User: How does this 80-residue minibinder sit on its target, a DUF2442 domain-containing protein from Pseudomonadota?

Target: MKTPPNIKDARIVGPLTVEIDWSTGETLRVDLSDLANPPFDALRNDEFFAKMQRDDWGHGLDWPDGLDMGADRLYELGREQAGLPTASEFNAWMQRNDLSLSGAAETLGMTRRMIAHYRTGSKPIPKVVGLACKWLEVERSKNHAPKGGHA

Starting design: MSPEELFRRLVEEANRGPEEGLAFYREIAERGVVDEVAEWARRRFGERAGEDIRAMASNLDDEMRVRRILSKVLRLARAQ

Here is the predicted structure of the unmutated complex.
């Protein structure tokens, strides 16, 4: 069983904004504004937000009244906001192209083990891999008429 | 084993690690005594503690969520 990266440390750096040190060695800022809807709208109160605590095992962040966010969601959001590839994007890419672990490994010139790590989010996906995935889809689309905006 | 003894064992196993704590929580759930442990925890630590013990049973298929809840329980036990 693969787990998401763990939170090694976290700090508040602004309203609805945290900076997280990840087990991957990354430090990512995460803006929670788009998630601050009920029941998480309480996070818009700075005093409440400031009561943030890291889970002892780094599996998430929590606040009073049972509000928490899992490390998997926080890592994906931080990667997305930094313009970096996410496991969700990688899985979607494999699905759209009907790629198995072996197929993706062959396509990208990587091992099946590394592809499995990218699929689960247990290791950071390099920016160059994300660019390669995007390039491959652009190349495939060159042989198709674009869908019209007037359809 | 009493609800207090079950809770204390849960904390002991969780102090060894999240896998150990989760395994023992699953045993509590399999024995069907979650409510007894939750009620003891509620009396000892307050309503949230009881809710957390019960919430783990409702979320056993979401291991990472159960681990986060268990971490909160461990935090309460350490504060005492």
């Amino acid at each position: 069983m693969k787990t998401p990266p763990n939170i090694k440390d976290a700090r508040i750096v602004g309203p609805l904004t945290v900076e997280i040190d990840w087990s991957t060695g990354e430090t990512l800022r995460v803006d929670l504004s788009d998630l601050a809807n009920p029941p998480f709208d309480a996070l818009r109160n700075d005093e409440f937000f400031a009561k943030m605590q890291r889970d002892d095992w780094g599996h998430g962040l929590d606040w009073p009244d049972g509000l928490d966010m899992g490390a998997d969601r926080l890592y994906e959001l931080g990667r997305e906001q930094a313009g970096l590839p996410t496991a969700s994007e990688f899985n979607a890419w494999m699905q759209r192209n009907d790629l198995s672990l072996s197929g993706a490994a062959e396509t990208l010139g990587m091992t099946r083990r590394m592809i499995a790590h990218y699929r689960t989010g247990s290791k950071p996906i390099p920016k160059v891999v994300g660019l390669a995935c995007k390039w491959l889809e652009v190349e495939r689309s060159k042989n198709h008429a674009p869908k019209g905006g007037h359809a | 084993m009493s609800p207090e003894e079950l809770f204390r064992r849960l904390v002991e196993e969780a102090n060894r690690g999240p896998e150990e704590g989760l395994a023992f929580y699953r045993e509590i759930a399999e024995r069907g005594v979650v409510d007894e442990v939750a009620e003891w925890a509620r009396r000892r630590f307050g309503e949230r503690a009881g809710e957390d013990i019960r919430a783990m049973a409702s979320n056993l298929d979401d291991e990472m969520r159960v681990r986060r809840i268990l971490s909160k329980v461990l935090r309460l036990a350490r504060a005492q």

Advisor: It leans mainly on helix 5. Binder Ala14, Pro18, Arg67, Leu70 and Ser71 surround target Trp57, while binder Arg68, Lys72, Arg75 and Arg78 form salt bridges with target aspartates. All structures and effects on binding here are computed, not measured.

User: What does R48K+R67P+R68M+L74V do?

Advisor: It ranks far lower than the starting design, our incumbent, and has no reliable pose. Methionine cannot keep binder Arg68's salt bridge to target Asp68, and proline probably distorts helix 5.

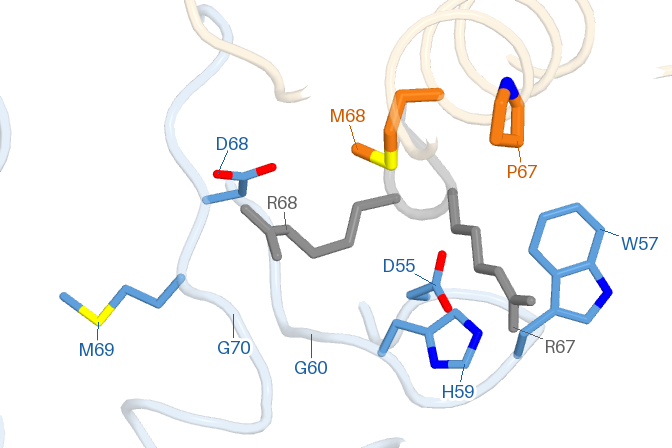
R68M and R67P are overlaid on the incumbent's pose near target Trp57, His59 and Asp68, with old side chains gray, new ones orange and target residues blue. In every panel, a dashed line is a polar contact in that particular model; the text follows the consensus of the predictions, so the two can differ.

User: And R67Y+R75K?

Advisor: The pair is predicted to be severely damaging. Binder Arg75 hydrogen-bonds to target Gln53 and the Arg54 backbone, and pairs with target Asp62. Lysine keeps the charge but may not reach all three.

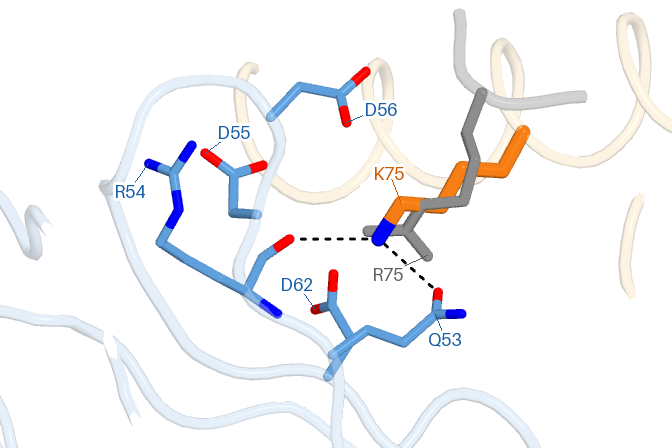
R75K is shown with target Gln53, Arg54 and Asp62.

User: What about R68K+L70W?

Advisor: A much weaker binder is expected. Binder Arg68 lies against target His59 and Gly70, and binder Leu70 against target Trp57. Lysine lacks arginine's flat tip and tryptophan may crowd the site, though their placement is uncertain.

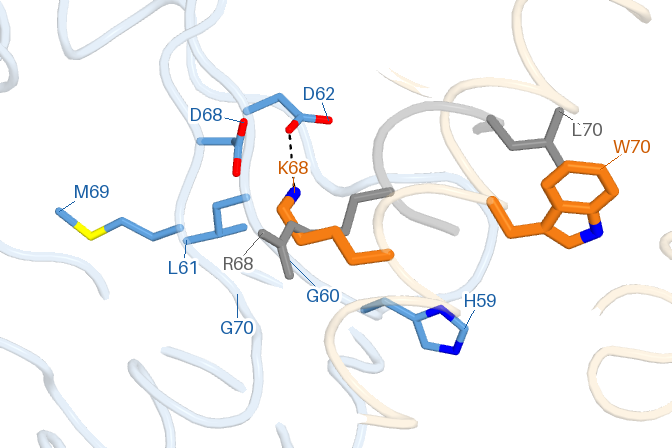
R68K and L70W appear with target His59, Asp68 and Gly70.

User: How does W40Y+R65K+R67Y+R75K fare?

Advisor: It ranks far lower. Binder positions 40 and 65 have no steady target contact in the incumbent, and these mutations there fail to rescue R67Y+R75K.

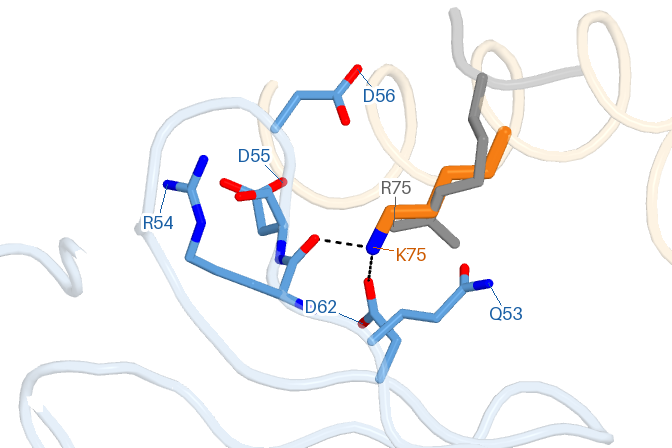
R75K is drawn beside target Gln53 and Asp62.

User: And M64R+R78K?

Advisor: This is predicted to be highly damaging. Binder Met64 rests on target Pro4 and His59, where a charge may be unwelcome, and the shorter lysine may weaken binder Arg78's bridge to target Asp56.

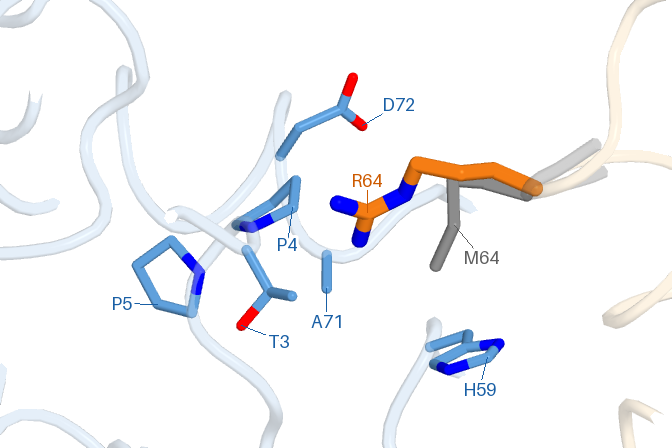
M64R is shown near target Pro4 and His59.

User: What happens with R48V+R67E+R68E+L74Q?

Advisor: The variant is expected to bind far more weakly. Valine shortens the side chain that meets target Asp65, and two glutamates face an acidic surface, plausibly turning attraction to target Asp68 into repulsion.

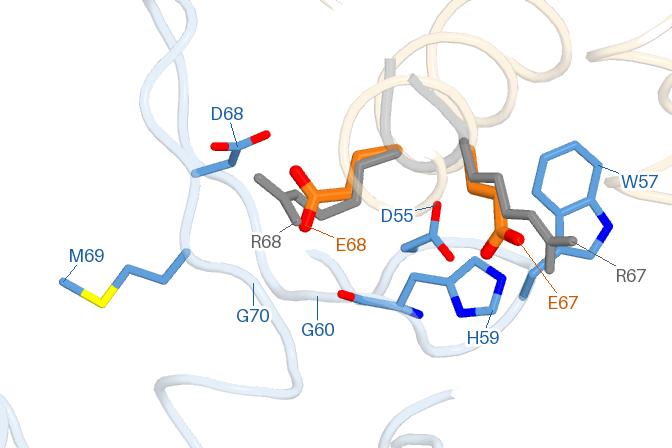
R68E and R67E are overlaid on the incumbent's pose near target His59 and Asp68.

User: And E20P+R67Y+V73L+R75K?

Advisor: It ranks far lower, with no dependable docking. Binder Glu20 and Val73 lie outside the contact surface, so the recurring R67Y+R75K pair is the likelier cause.

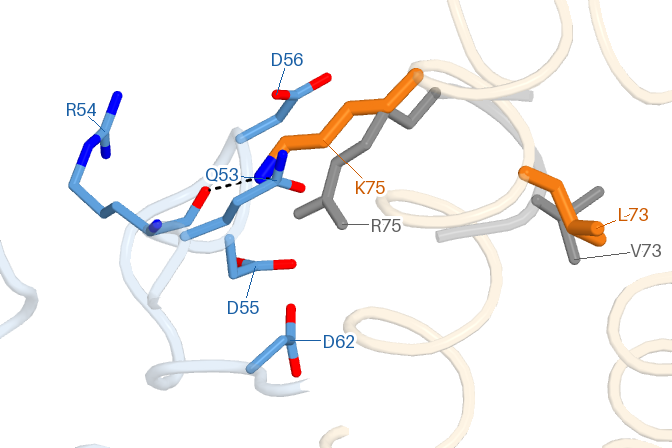
R75K and V73L appear with target Gln53 and Asp62.

User: What about M64F+R78I?

Advisor: It is predicted to be very damaging. Isoleucine cannot form a salt bridge with target Asp56, and a rigid ring may fit target Pro4 and His59 less well than flexible methionine.

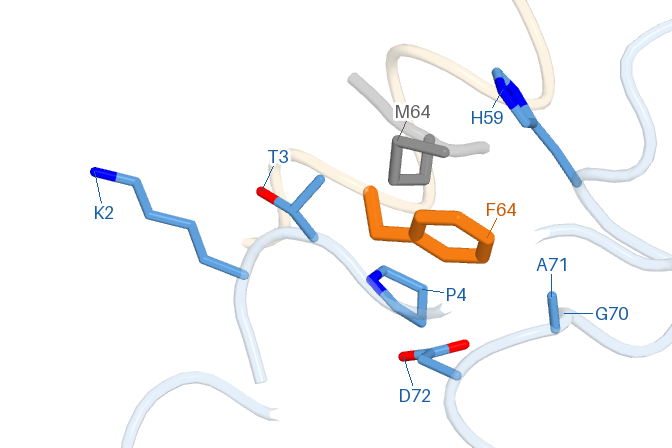
M64F is drawn with target Pro4 and His59.

User: How about L70I+S71Q+L74R+R75G?

Advisor: Much weaker binding is expected. Glycine removes binder Arg75's polar network and tends to loosen helices. Glutamine may be too long to copy binder Ser71's hydrogen bonds to target Asp55 and the Asp56 backbone.

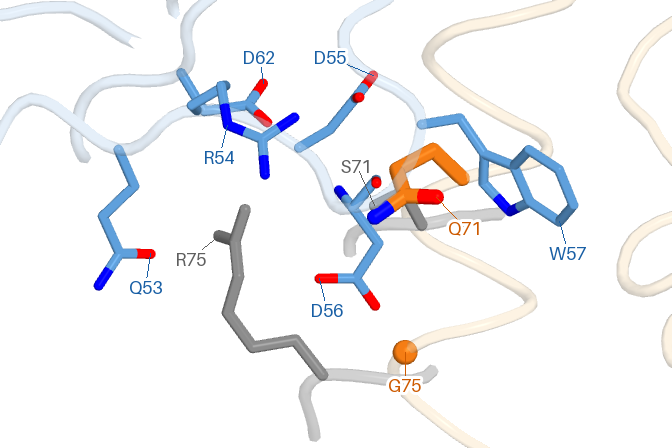
S71Q and R75G are shown with target Asp55, Asp56 and Asp62.

User: And A14L+R67M?

Advisor: This ranks far lower. Both binder positions touch target Trp57. Leucine may overfill alanine's space, while methionine gives up the hydrogen bond to target His59.

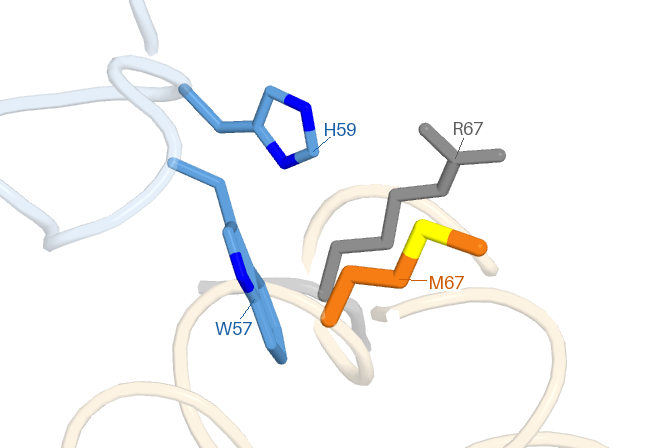
R67M appears beside target Trp57 and His59.

User: What does R48T+M64F do?

Advisor: It is predicted to be strongly damaging. Threonine probably falls short of target Asp65, which binder Arg48 touches. Phenylalanine is again suspect, though it again comes with another mutation.

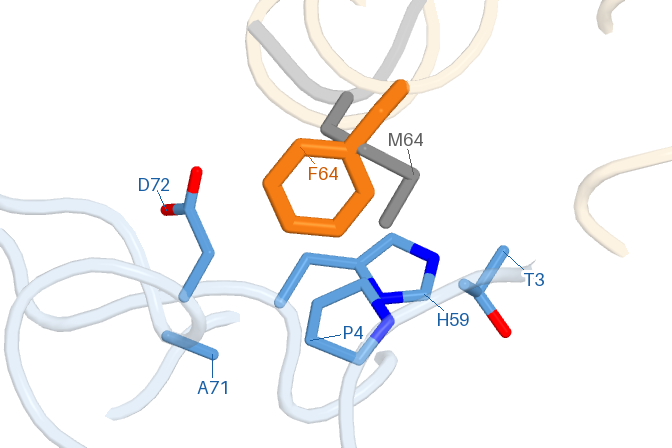
M64F is shown near target Pro4 and His59.

User: And N15E+M64S+S71R+R75K?

Advisor: The variant ranks far lower and finds no clear pose. Serine offers target Pro4 less nonpolar surface, and arginine may not fit where binder Ser71 approaches the target backbone.

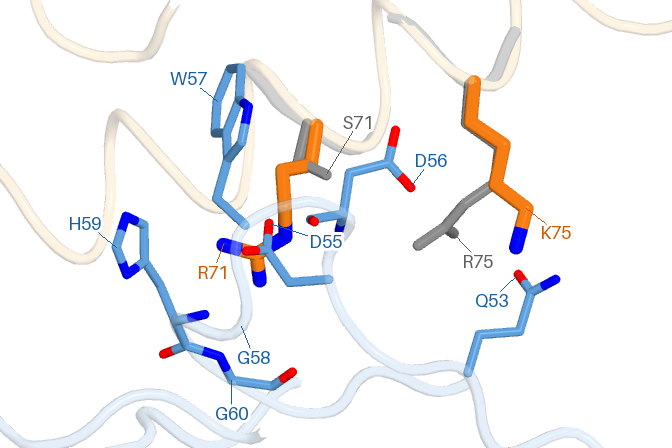
S71R and R75K are overlaid on the incumbent's pose near target Gln53, Asp55 and Asp56.

User: What about A29V+R67Y?

Advisor: It is expected to be a weaker binder. Tyrosine still lies against target Trp57 and His59 but loses the hydrogen bond to the latter, which may outweigh added packing by binder Ser71 and Leu74. Binder Val29 makes no steady contact. The drop is milder than with R67Y+R75K, suggesting that R75K has its own cost.

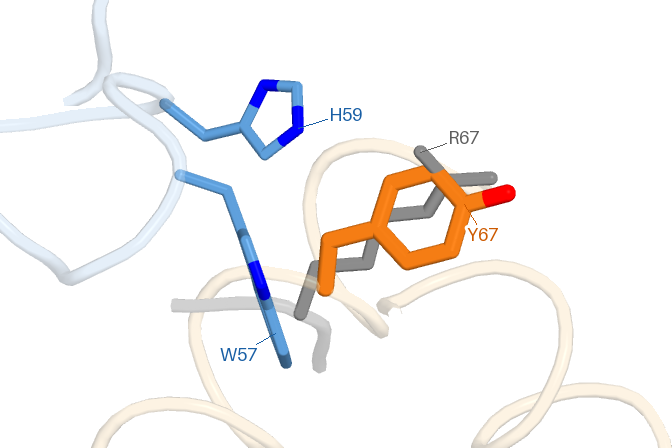
R67Y is drawn with target Trp57 and His59.

User: And D52Y+R67T?

Advisor: This is predicted to be advantageous and becomes the incumbent. Threonine keeps the packing on target Trp57 and His59 and the hydrogen bond to His59, so arginine's charge seems dispensable here. Binder Tyr52 has no steady contact.

Elsewhere, binder Pro18 reaches target His59, binder Arg48 gains a salt bridge to target Asp65, and binder Ser71 shifts a hydrogen bond from target Asp55 to Asp56. Neither mutation can be credited alone.

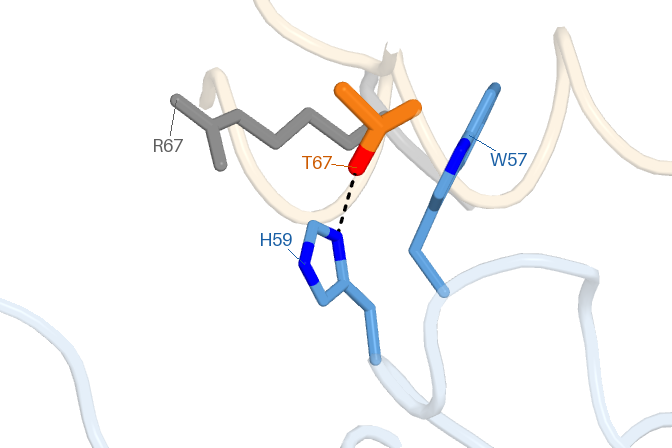
R67T is shown with target Trp57 and His59.

User: How does G17Q+L74M fare?

Advisor: It ranks lower than the new incumbent. Binder loop position 17 loses its faint touch on target Trp57, while methionine meets that ring as leucine does. Binder Lys72 trades packing for a salt bridge with target Asp62. These contacts do not clearly explain the decline.

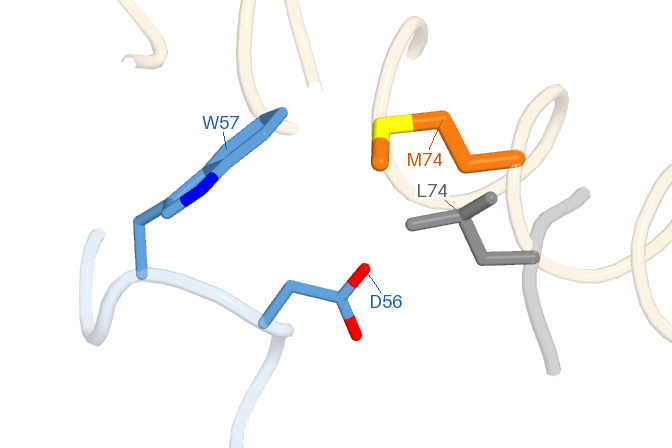
L74M appears beside target Asp56 and Trp57.

User: What about E20P+V33L?

Advisor: A stronger binder is expected, and both mutations carry forward. Neither site, in binder helices 2 and 3, steadily touches the target. Binder Lys72 gains the bridge to target Asp62, but it also does so in the previous variant, so an effect within the binder's fold may matter more.

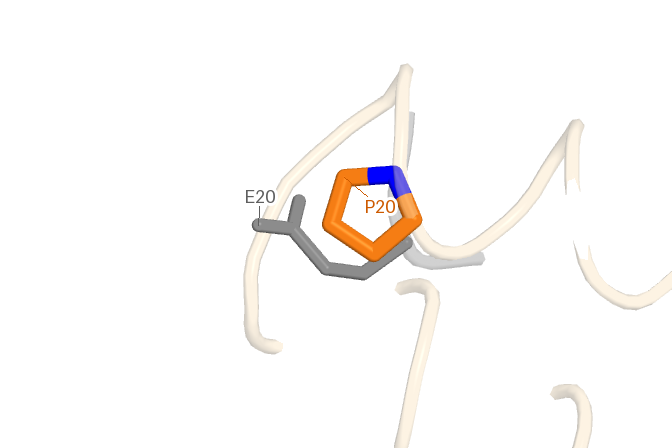
E20P is shown with no target residue close enough to draw.

User: And P18V+M64L+S71R+R78Y?

Advisor: That is predicted to be severely damaging. In the incumbent, binder Ser71 and Arg78 both hold target Asp56, and replacing them probably disrupts that grip. The other mutations alter two side chains that rest on target His59.

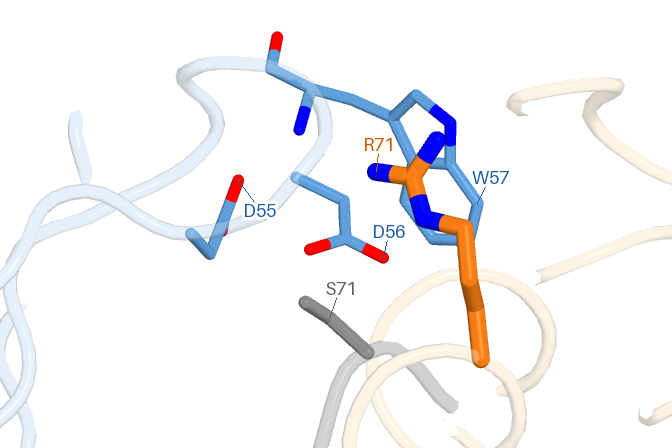
S71R is overlaid on the incumbent's pose near target Asp55, Asp56 and Trp57.

User: What does A29V+I53F+V66I+K72R do?

Advisor: It ranks higher and becomes the incumbent. Binder Arg72 keeps the salt bridge to target Asp68, packs against target Asp62 instead of bridging to it, and adds a hydrogen bond to the backbone of target Gly66. Arginine's broader tip may help, but the other three mutations, without steady target contacts, could contribute through internal packing.

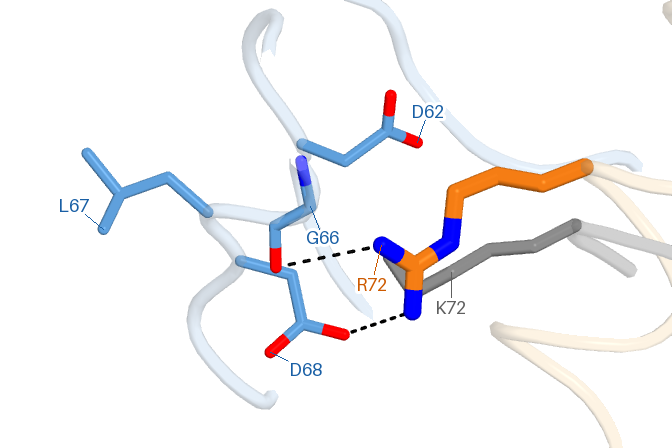
K72R is drawn with target Asp62, Gly66 and Asp68.

User: And G17S+M64E+T67Y+S71R?

Advisor: It is expected to be a far weaker binder, so the incumbent stays. No trustworthy pose emerges. Plausible causes are a charge against target Pro4, loss of binder Thr67's hydrogen bond to target His59, and crowding at binder position 71.

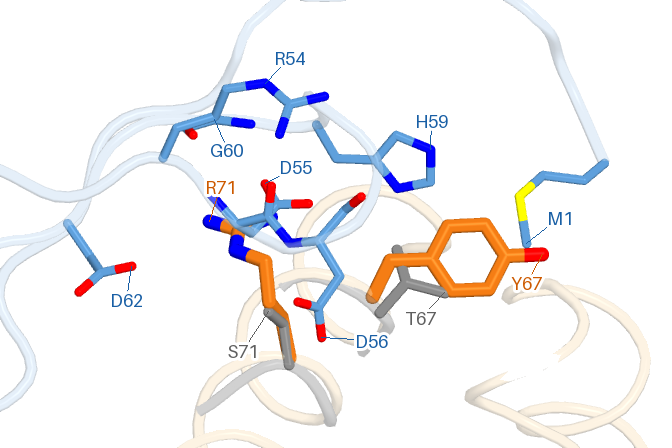
S71R and T67Y are overlaid on the incumbent's pose near target Asp55, Asp56 and His59.

User: Which design is best overall?

Advisor: The one carrying E20P+A29V+V33L+D52Y+I53F+V66I+R67T+K72R, which ranks far higher than the start and has a confidently predicted interface.

Sequence: MSPEELFRRLVEEANRGPEPGLAFYREIVERGLVDEVAEWARRRFGERAGEYFRAMASNLDDEMRITRILSRVLRLARAQ

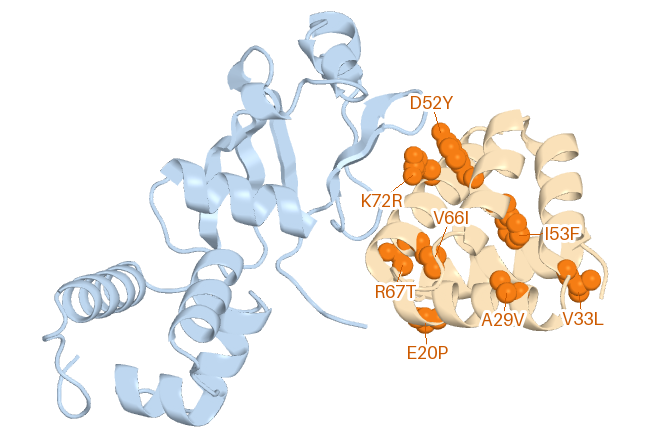
The whole complex shows the target in pale blue and the binder in pale orange, with mutated side chains as orange spheres.

User: What does this target want from a binder?

Advisor: The predictions favor a helix that packs closely around target Trp57 and His59. Binder Ala14, Pro18, Met64, Leu70 and Leu74 supply the nonpolar surface, while small hydroxyl side chains, Thr67 and Ser71, hydrogen-bond to target His59 and Asp56 respectively.

Around that patch they favor arginines at binder positions 48, 68, 72, 75 and 78, pairing with target Asp65, Asp68 (shared by 68 and 72), Asp62 and Asp56.

They disfavor variants with bulk at binder position 71, tyrosine or proline at 67, acids facing the target's aspartates, or replacements for binder Met64, Arg68, Arg75 and Arg78, even lysine for arginine. Because every variant combines mutations, these preferences for single positions remain inferences.